The starting design is a 125-residue nanobody that sits against a largely helical face of 7,8-dihydroneopterin aldolase from Balneolales, reaching it with all three CDR loops.

Target sequence: MECITIKNLRFHAGHGYFPAEREKGNDFEVDITIWLELEAAATGDDLAATIDYGEAAEIAGDIMNGEPVKLVETLLYRIGESLTRAYPKAENIEVAVRKLNPPMEPSCEFTEVRSRWPRL

Starting nanobody: QVQLQESGGGLVQAGGSLRLSCAASGRTYLLSSMGWFRKAPGKEREFVAAIDWFDGNTYYADSVKGRFAFSRDNAKNTVYLQMNSLKPEDTAVYYCVAARLGISPSPYESKYDYWGQGTQVTVSS

In silico complex, binder last:
């Protein structure tokens, strides 16, 4: 079982709980990992037997660049649900969303939420 | 990339019911909300109803609350507008609409990137 990974898709957007976050924005990273059998695509040089990772990135981008939400968990859930609908042949899909330099005490480099589809 | 096809319009007597359907095809995984607008002769297009694709919450214009019910069939990429207690004022072309990912249900037509061709609903007295 192979996977296709998109690492560190970067976004600047107004997602966050506090009004100051909407004004200044926050920096986010998104990781996408899609597990599927790739032998047929590789041996047949067949695009139809694999996943278009540009499209997967577009799906994440539409959500990340869309209307602000308060919780990173909301972004995670929407990206994972949308990718699952887009790629029914995938064995599983894992998504991580990181909020960089979050406005909190004590400080940290990022907070991350991560989940896998199908869920449970 | 997404196509919307309405059906279920027609002629009905006042007080009657109709059920509109809208089937989405193409890259339907790009949709985050769907809705209905209507255009009556001599009036501007107006919002009727919308549904959030993720949580299923529905939103209605005041003029149709309690009479219209919006629902979806997740398996068929289809939404339905059940229209009860129809009035002559409900006569219009009804347009199915859809918004791209990242857009919440909205009464503003500018939020919707995808539009069907419309289906005529005529309510006679």
């Amino acid at each position: 079982m192979e996977c296709i990974t998109i690492k560190n898709l970067r976004f600047h957007a107004g997602h966050g709980y506090f009004p100051a976050e909407r004004e200044k924005g926050n920096d986010f990273e998104v990781d996408i990992t899609i597990w599927l059998e790739l032998e047929a695509a590789a041996t047949g040089d067949d695009l139809a037997a694999t996943i278009d990772y540009g499209e997967a990135a577009e799906i994440a981008g539409d959500i990340m660049n869309g209307e602000p939400v308060k919780l990173v968990e909301t972004l995670l859930y929407r990206i994972g649900e949308s990718l699952t609908r887009a790629y029914p042949k995938a064995e599983n899909i894992e998504v991580a969303v990181r909020k960089l330099n979050p406005p909190m005490e004590p400080s940290c480099e990022f907070t991350e939420v991560r989940s896998r589809w199908p869920r449970l | 990339q997404v196509q919307l096809q309405e059906s279920g319009g027609g002629l009905v007597q006042a007080g009657g019911s109709l059920r509109l359907s809208c089937a989405a095809s193409g890259r339907t995984y790009l949709l985050s909300s769907m809705g209905w607008f209507r255009k009556a002769p001599g009036k501007e297009r107006e919002f009727v109803a919308a549904i959030d694709w993720f949580d299923g919450n529905t939103y209605y214009a005041d003029s149709v609350k309690g009479r219209f019910a919006f629902s979806r069939d997740n398996a068929k990429n289809t939404v339905y507008l059940q229209m009860n207690s129809l009035k002559p004022e409900d006569t219009a072309v009804y347009y199915c609409v859809a918004a791209r990912l990242g857009i919440s249900p909205s009464p503003y037509e500018s939020k919707y990137d995808y539009w069907g061709q419309g289906t005529q609903v005529t309510v006679s007295s």

Residues are numbered sequentially along each chain, not by an antibody scheme. All structures and outcomes here are computed predictions, untested by experiment.

In CDR1, R27 forms salt bridges with target E55 and E58, while Y29 lies against target E55, I59, R85 and A86. F54 of CDR2 rests on target R78 and E81. In CDR3, L101 sits among target I59, D62, I63 and S82, and G102, I103, S104 and K111 gather around E67 in a target loop. Each step mutates the template, meaning the best design so far.

The first step is T28E/Y108D. T28 in CDR1 grazes target R85, and Y108 in CDR3 has no stable contact. The pair is favored by the calculation and becomes the template. E28 makes a backbone hydrogen bond to target R85, and binder W53 now leans on the same arginine, while D108 stays unengaged. Better contact around that arginine may explain the gain, though neither mutation is tested alone.

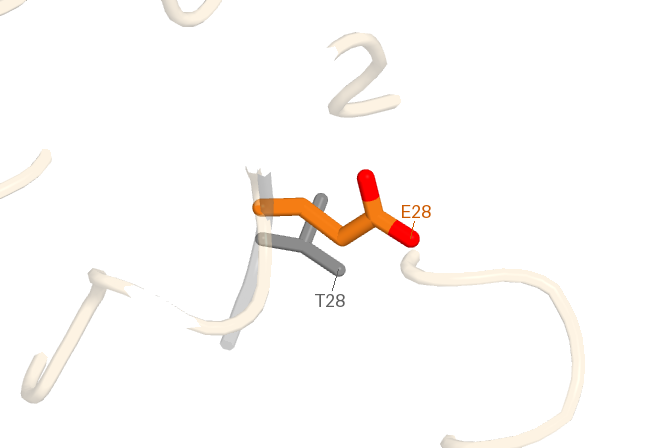
T28E, with no target residue near enough to draw; close-ups show old side chains in gray, new ones in orange and target residues in blue. Only one of the repeated predictions is pictured each time, with dashes for its possible hydrogen bonds; a bond that most other predictions lack is treated as absent in the text.

G102F alters a glycine whose backbone hydrogen-bonds to that of target E67. Predicted affinity is far lower, and the template is kept. The variant has no reliable binding pose. Such a close approach of two backbones probably leaves little room for a ring, or needs a conformation that glycine adopts most easily.

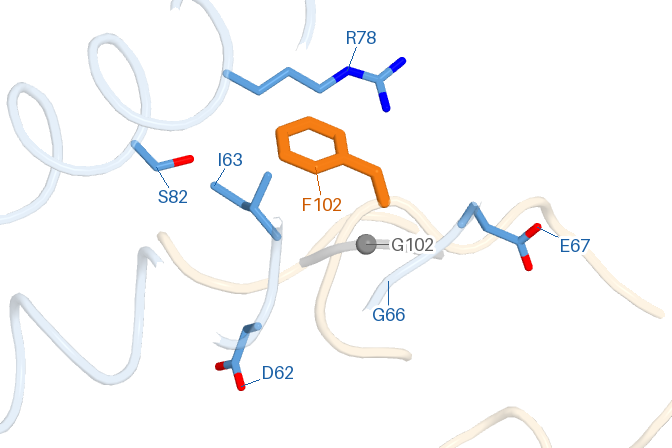
G102F among target D62, I63, G66 and E67.

R27H/L30G changes the arginine paired with target E55 and E58 and a leucine that brushes target I59 and D62. The result is a large predicted loss. The model cannot place this variant with confidence. Histidine, short and mostly neutral, is unlikely to sustain the salt bridges, and glycine may also loosen CDR1.

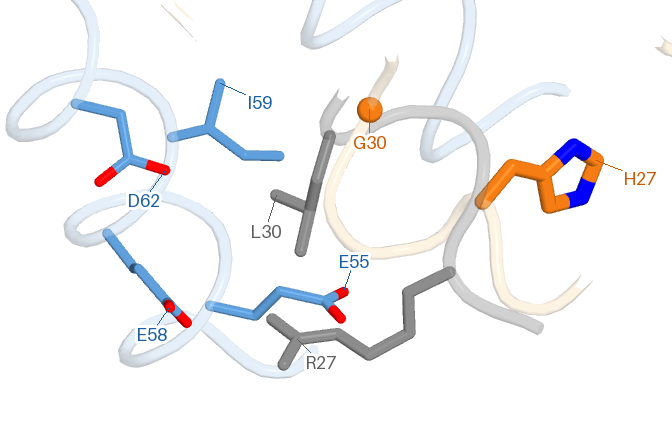
R27H/L30G laid onto the template's pose, with target E55, E58, I59 and D62.

In R27Y/L31F/R100K, the same arginine is replaced along with L31, which has a backbone hydrogen bond to target R85, and R100, which has no steady partner. This variant is predicted to bind more weakly. Y27 only skims target E55, F31 only skims target R85, and K100 remains free. Binder L101 also loses contact with target D62. The missing salt bridges are a plausible cause, though not an isolated one.

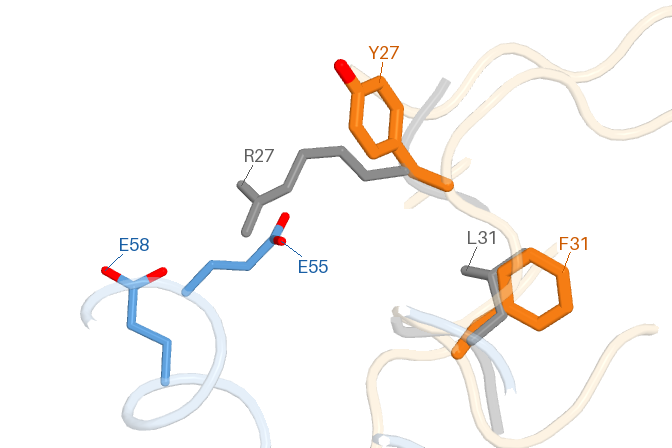
R27Y and L31F, shown with target E55 and E58.

Next comes E28I/Y29K/R100D. In the template, E28 has its backbone bond to target R85, R100 is unengaged, and Y29 hydrogen-bonds to target E55 while lying against I59, R85 and A86. The calculation strongly disfavors the combination. No dependable pose emerges. Losing the tyrosine ring could be responsible, as could adding an aspartate near an acidic surface.

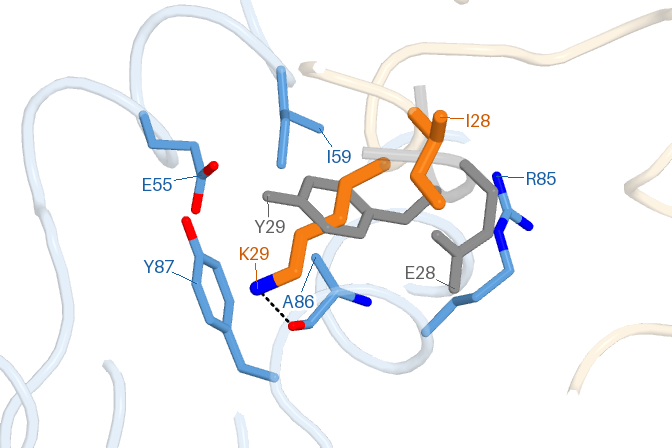
Y29K and E28I, with target E55, I59, R85 and A86.

L31R/G102R/I103L replaces the residues that make backbone bonds to target R85 and E67, plus an isoleucine in light contact with the latter. Binding is predicted to be much weaker. The pose is uncertain, so there are no contacts to interpret, but the result fits the earlier suggestion that binder position 102 has little room for bulk.

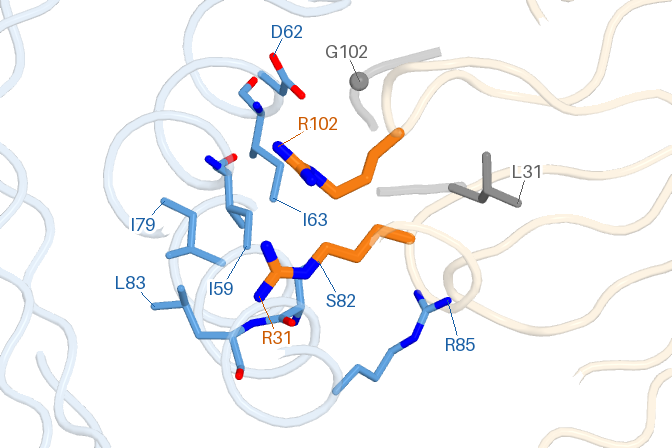
G102R and L31R laid onto the template's pose, with target I59, D62, I63, S82 and R85.

R27T changes only the arginine that bridges target E55 and E58. Predicted affinity is lower. T27 makes no lasting contact with the target, which suggests that the length and positive charge of arginine are what suit this pair of glutamates.

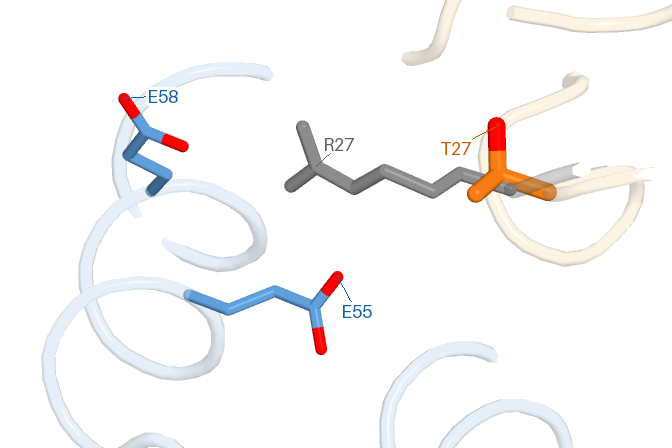
R27T beside target E55 and E58.

L101H/I103H replaces the leucine seated among target I59, D62, I63 and S82 and the isoleucine that grazes target E67. The pair is disfavored by the calculation. H101 keeps the same neighbors and adds a hydrogen bond to target S82, while H103 remains marginal. In CDR1, L30 gains contact with target E58, but R27 loses its salt bridge to target E55 and Y29 its contact with target R85. A polar ring may suit the two target isoleucines poorly, even with an extra hydrogen bond.

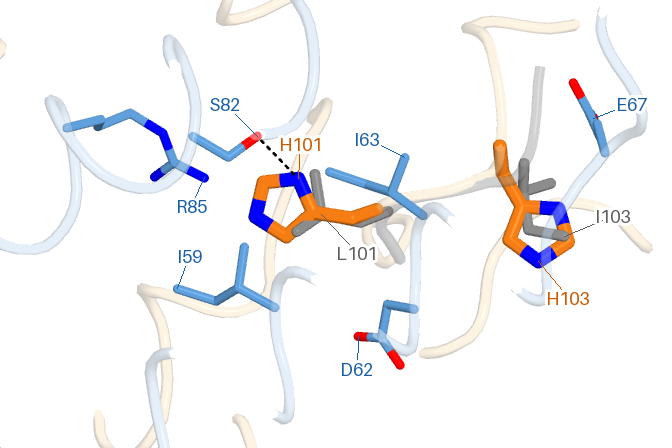
L101H/I103H, with target I59, D62, I63, E67 and S82.

With L31I/R100F, the residues exchanged are the leucine with a backbone bond to target R85 and the unpartnered arginine. The step brings a predicted loss. I31 keeps the bond and F100 finds no steady partner, so the contacts do not explain the result.

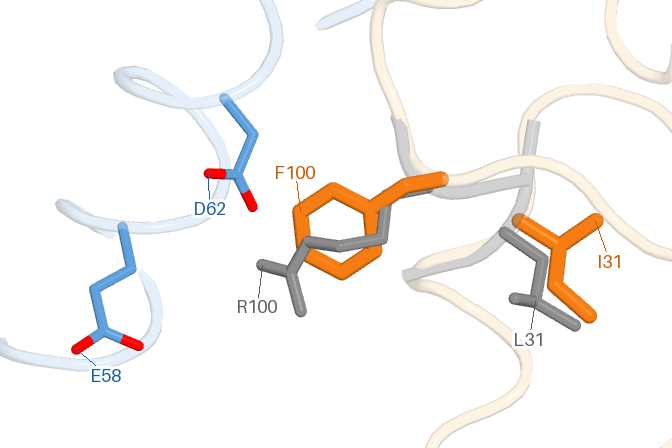
L31I/R100F, shown with target E58 and D62.

L30F/I103S/S104N spans two loops. L30 lightly touches target I59 and D62, I103 grazes target E67, and S104 hydrogen-bonds to that glutamate. The variant is predicted to bind more tightly and becomes the template. F30 lies across target E55, E58, I59 and D62. N104 keeps the hydrogen bonds and fits more closely against target E67, S103 stays peripheral, and binder K111 recovers the salt bridge to that glutamate seen in the starting design. The larger ring probably covers helix surface that leucine hardly reaches, although the CDR3 mutations may share the credit.

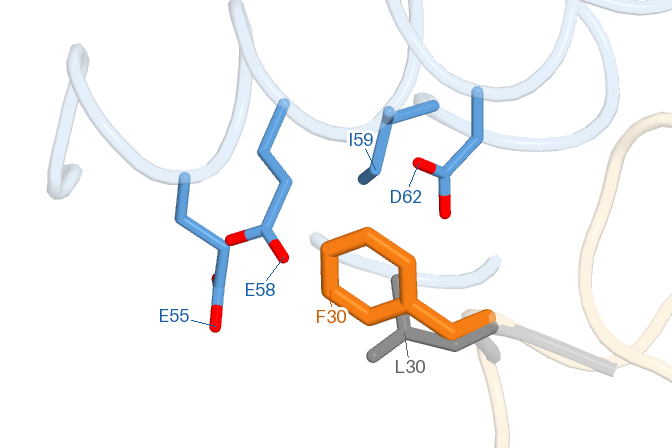
L30F against target E55, E58, I59 and D62.

F54G removes the CDR2 ring, which in this template rests on target Y77, R78 and E81. A large predicted loss follows. The model finds no convincing pose, perhaps because the ring's packing is gone, perhaps also because glycine makes the loop more flexible.

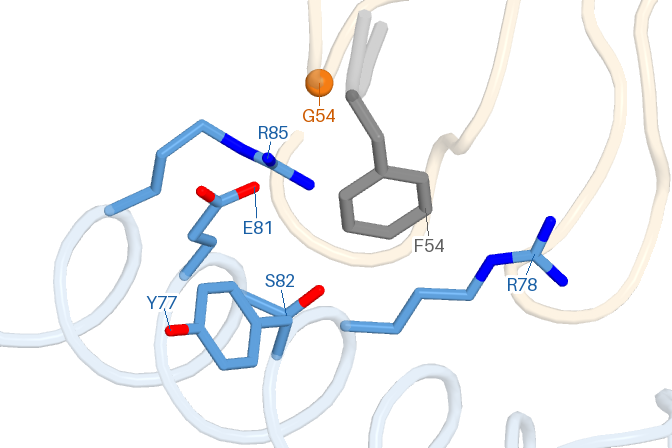
F54G near target Y77, R78 and E81.

F54V puts a small, branched hydrophobic residue in place of the same ring. Predicted affinity is far lower. Placement is again uncertain, so glycine's flexibility is unlikely to be the whole explanation. The site seems to need the reach and flat face of an aromatic side chain.

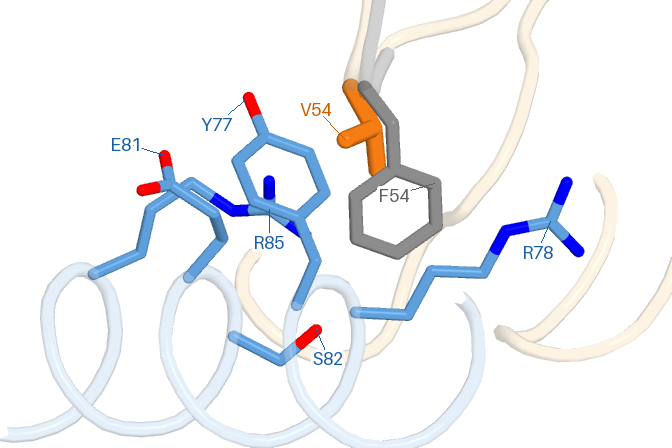
F54V laid onto the template's pose, with target Y77, R78 and E81.

F54Y adds a hydroxyl to the ring that contacts target Y77, R78 and E81. This variant is predicted to bind more weakly, though the loss is smaller than with glycine or valine. Y54 retains only the contact with target R78. The hydroxyl may shift the ring off its seat, leaving phenylalanine the best fit of the four.

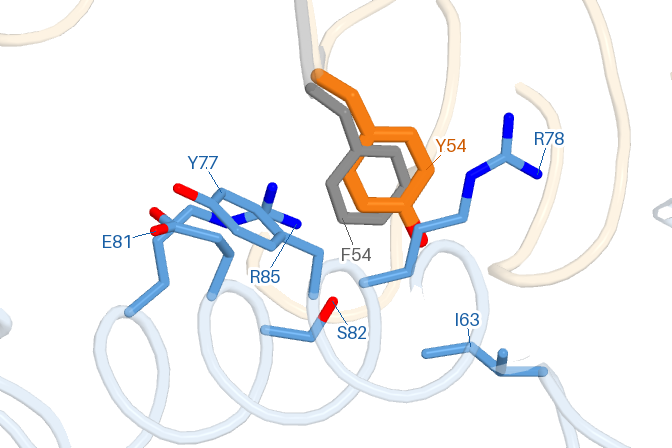
F54Y, with target Y77, R78, E81 and S82.

W53L changes the neighboring tryptophan, which leans on target R85. The calculation favors the mutation, and it is carried into the template. L53 only brushes that arginine, and binder N104 loses its backbone hydrogen bond to target E67. These changes do not account for the gain, although a smaller side chain might let the loops settle more comfortably.

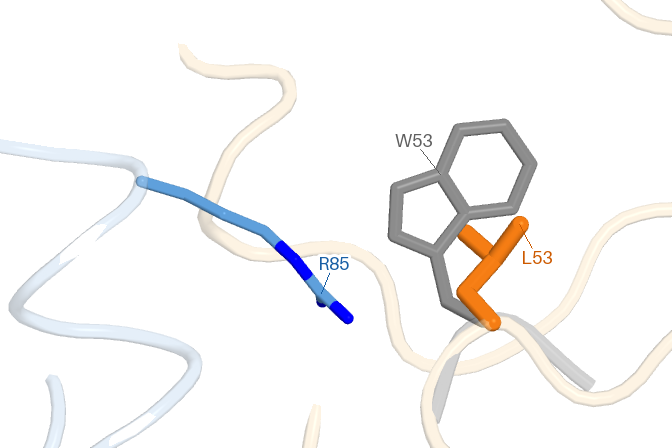
W53L beside target R85.

F30R/L101A replaces the ring lying across target E55, E58, I59 and D62 and the leucine among target I59, D62, I63 and S82. The pair is strongly disfavored by the calculation. R30 forms salt bridges with target E58 and D62, but A101 scarcely reaches target D62 and I63. Binder R100, which by now pairs with target E58 in the template, loses that bridge. The new charge pairs apparently cannot repay the lost packing, and the two arginines may compete.

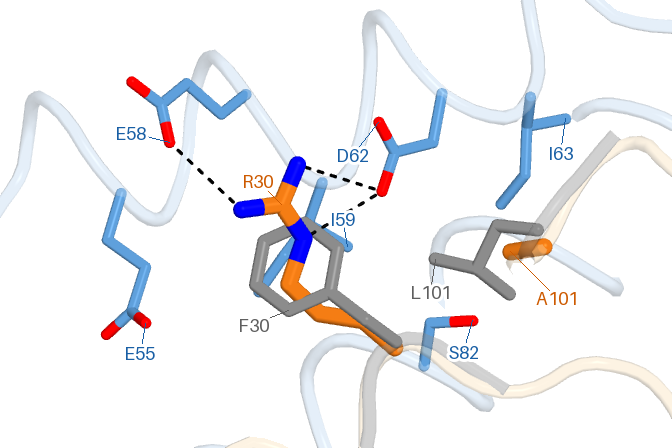
F30R/L101A, with target E58, I59, D62 and I63.

L101I exchanges that same leucine, with its four target neighbors, for its isomer. Binding is predicted to be much weaker. I101 still meets target I59, D62 and I63 but not S82, while binder Y29 loses contact with target I59 and binder F30 with target D62. Since size and hydrophobicity hardly change, shape is the likely cause: branching closer to the backbone may disturb how these three binder side chains fit together.

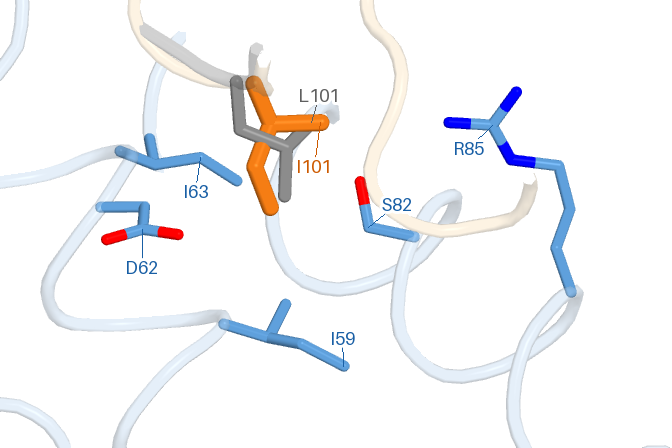
L101I among target I59, D62, I63 and S82.

The best design overall carries T28E/L30F/W53L/I103S/S104N/Y108D, and its predicted affinity is far higher than that of the starting nanobody. Its interface is modelled with confidence.

Final nanobody: QVQLQESGGGLVQAGGSLRLSCAASGREYFLSSMGWFRKAPGKEREFVAAIDLFDGNTYYADSVKGRFAFSRDNAKNTVYLQMNSLKPEDTAVYYCVAARLGSNPSPDESKYDYWGQGTQVTVSS

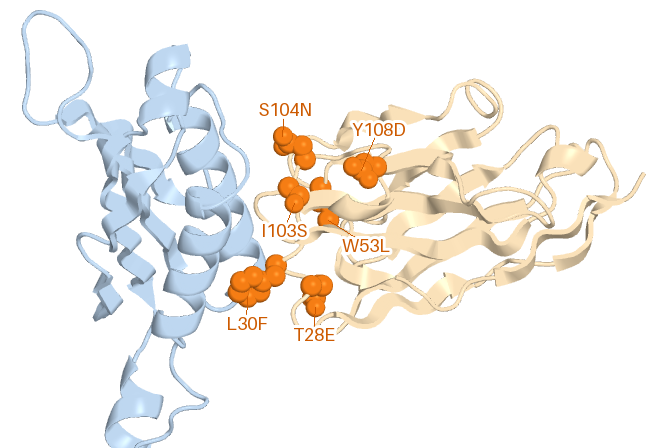
The final complex, with the target in pale blue, the binder in pale orange and side chains that differ from the start as orange spheres.

Against this target, the predictions favor a closely fitted hydrophobic center bordered by positive charges. On the binder, Y29, F30 and L101 surround target I59, with leucine preferred at 101, and F54 supplies an unsubstituted aromatic ring for target Y77, R78 and E81. Long basic side chains meet the acidic surface: R27 pairs with target E55 and E58, R100 with target E58 and D62, and K111 with target E67. That loop glutamate also takes hydrogen bonds from binder N104 and the backbone of G102. At binder position 53, leucine is favored over tryptophan despite making less contact.

The calculations argue against bulk at binder position 102, removal of the charge at 27, a smaller or hydroxylated side chain at 54, and β-branching at 101. Variants with a small or polar residue at 101, or without the ring at 29, are also disfavored, though these carry other mutations too. Where a new hydrogen bond or salt bridge comes at the expense of the hydrophobic center, predicted affinity falls.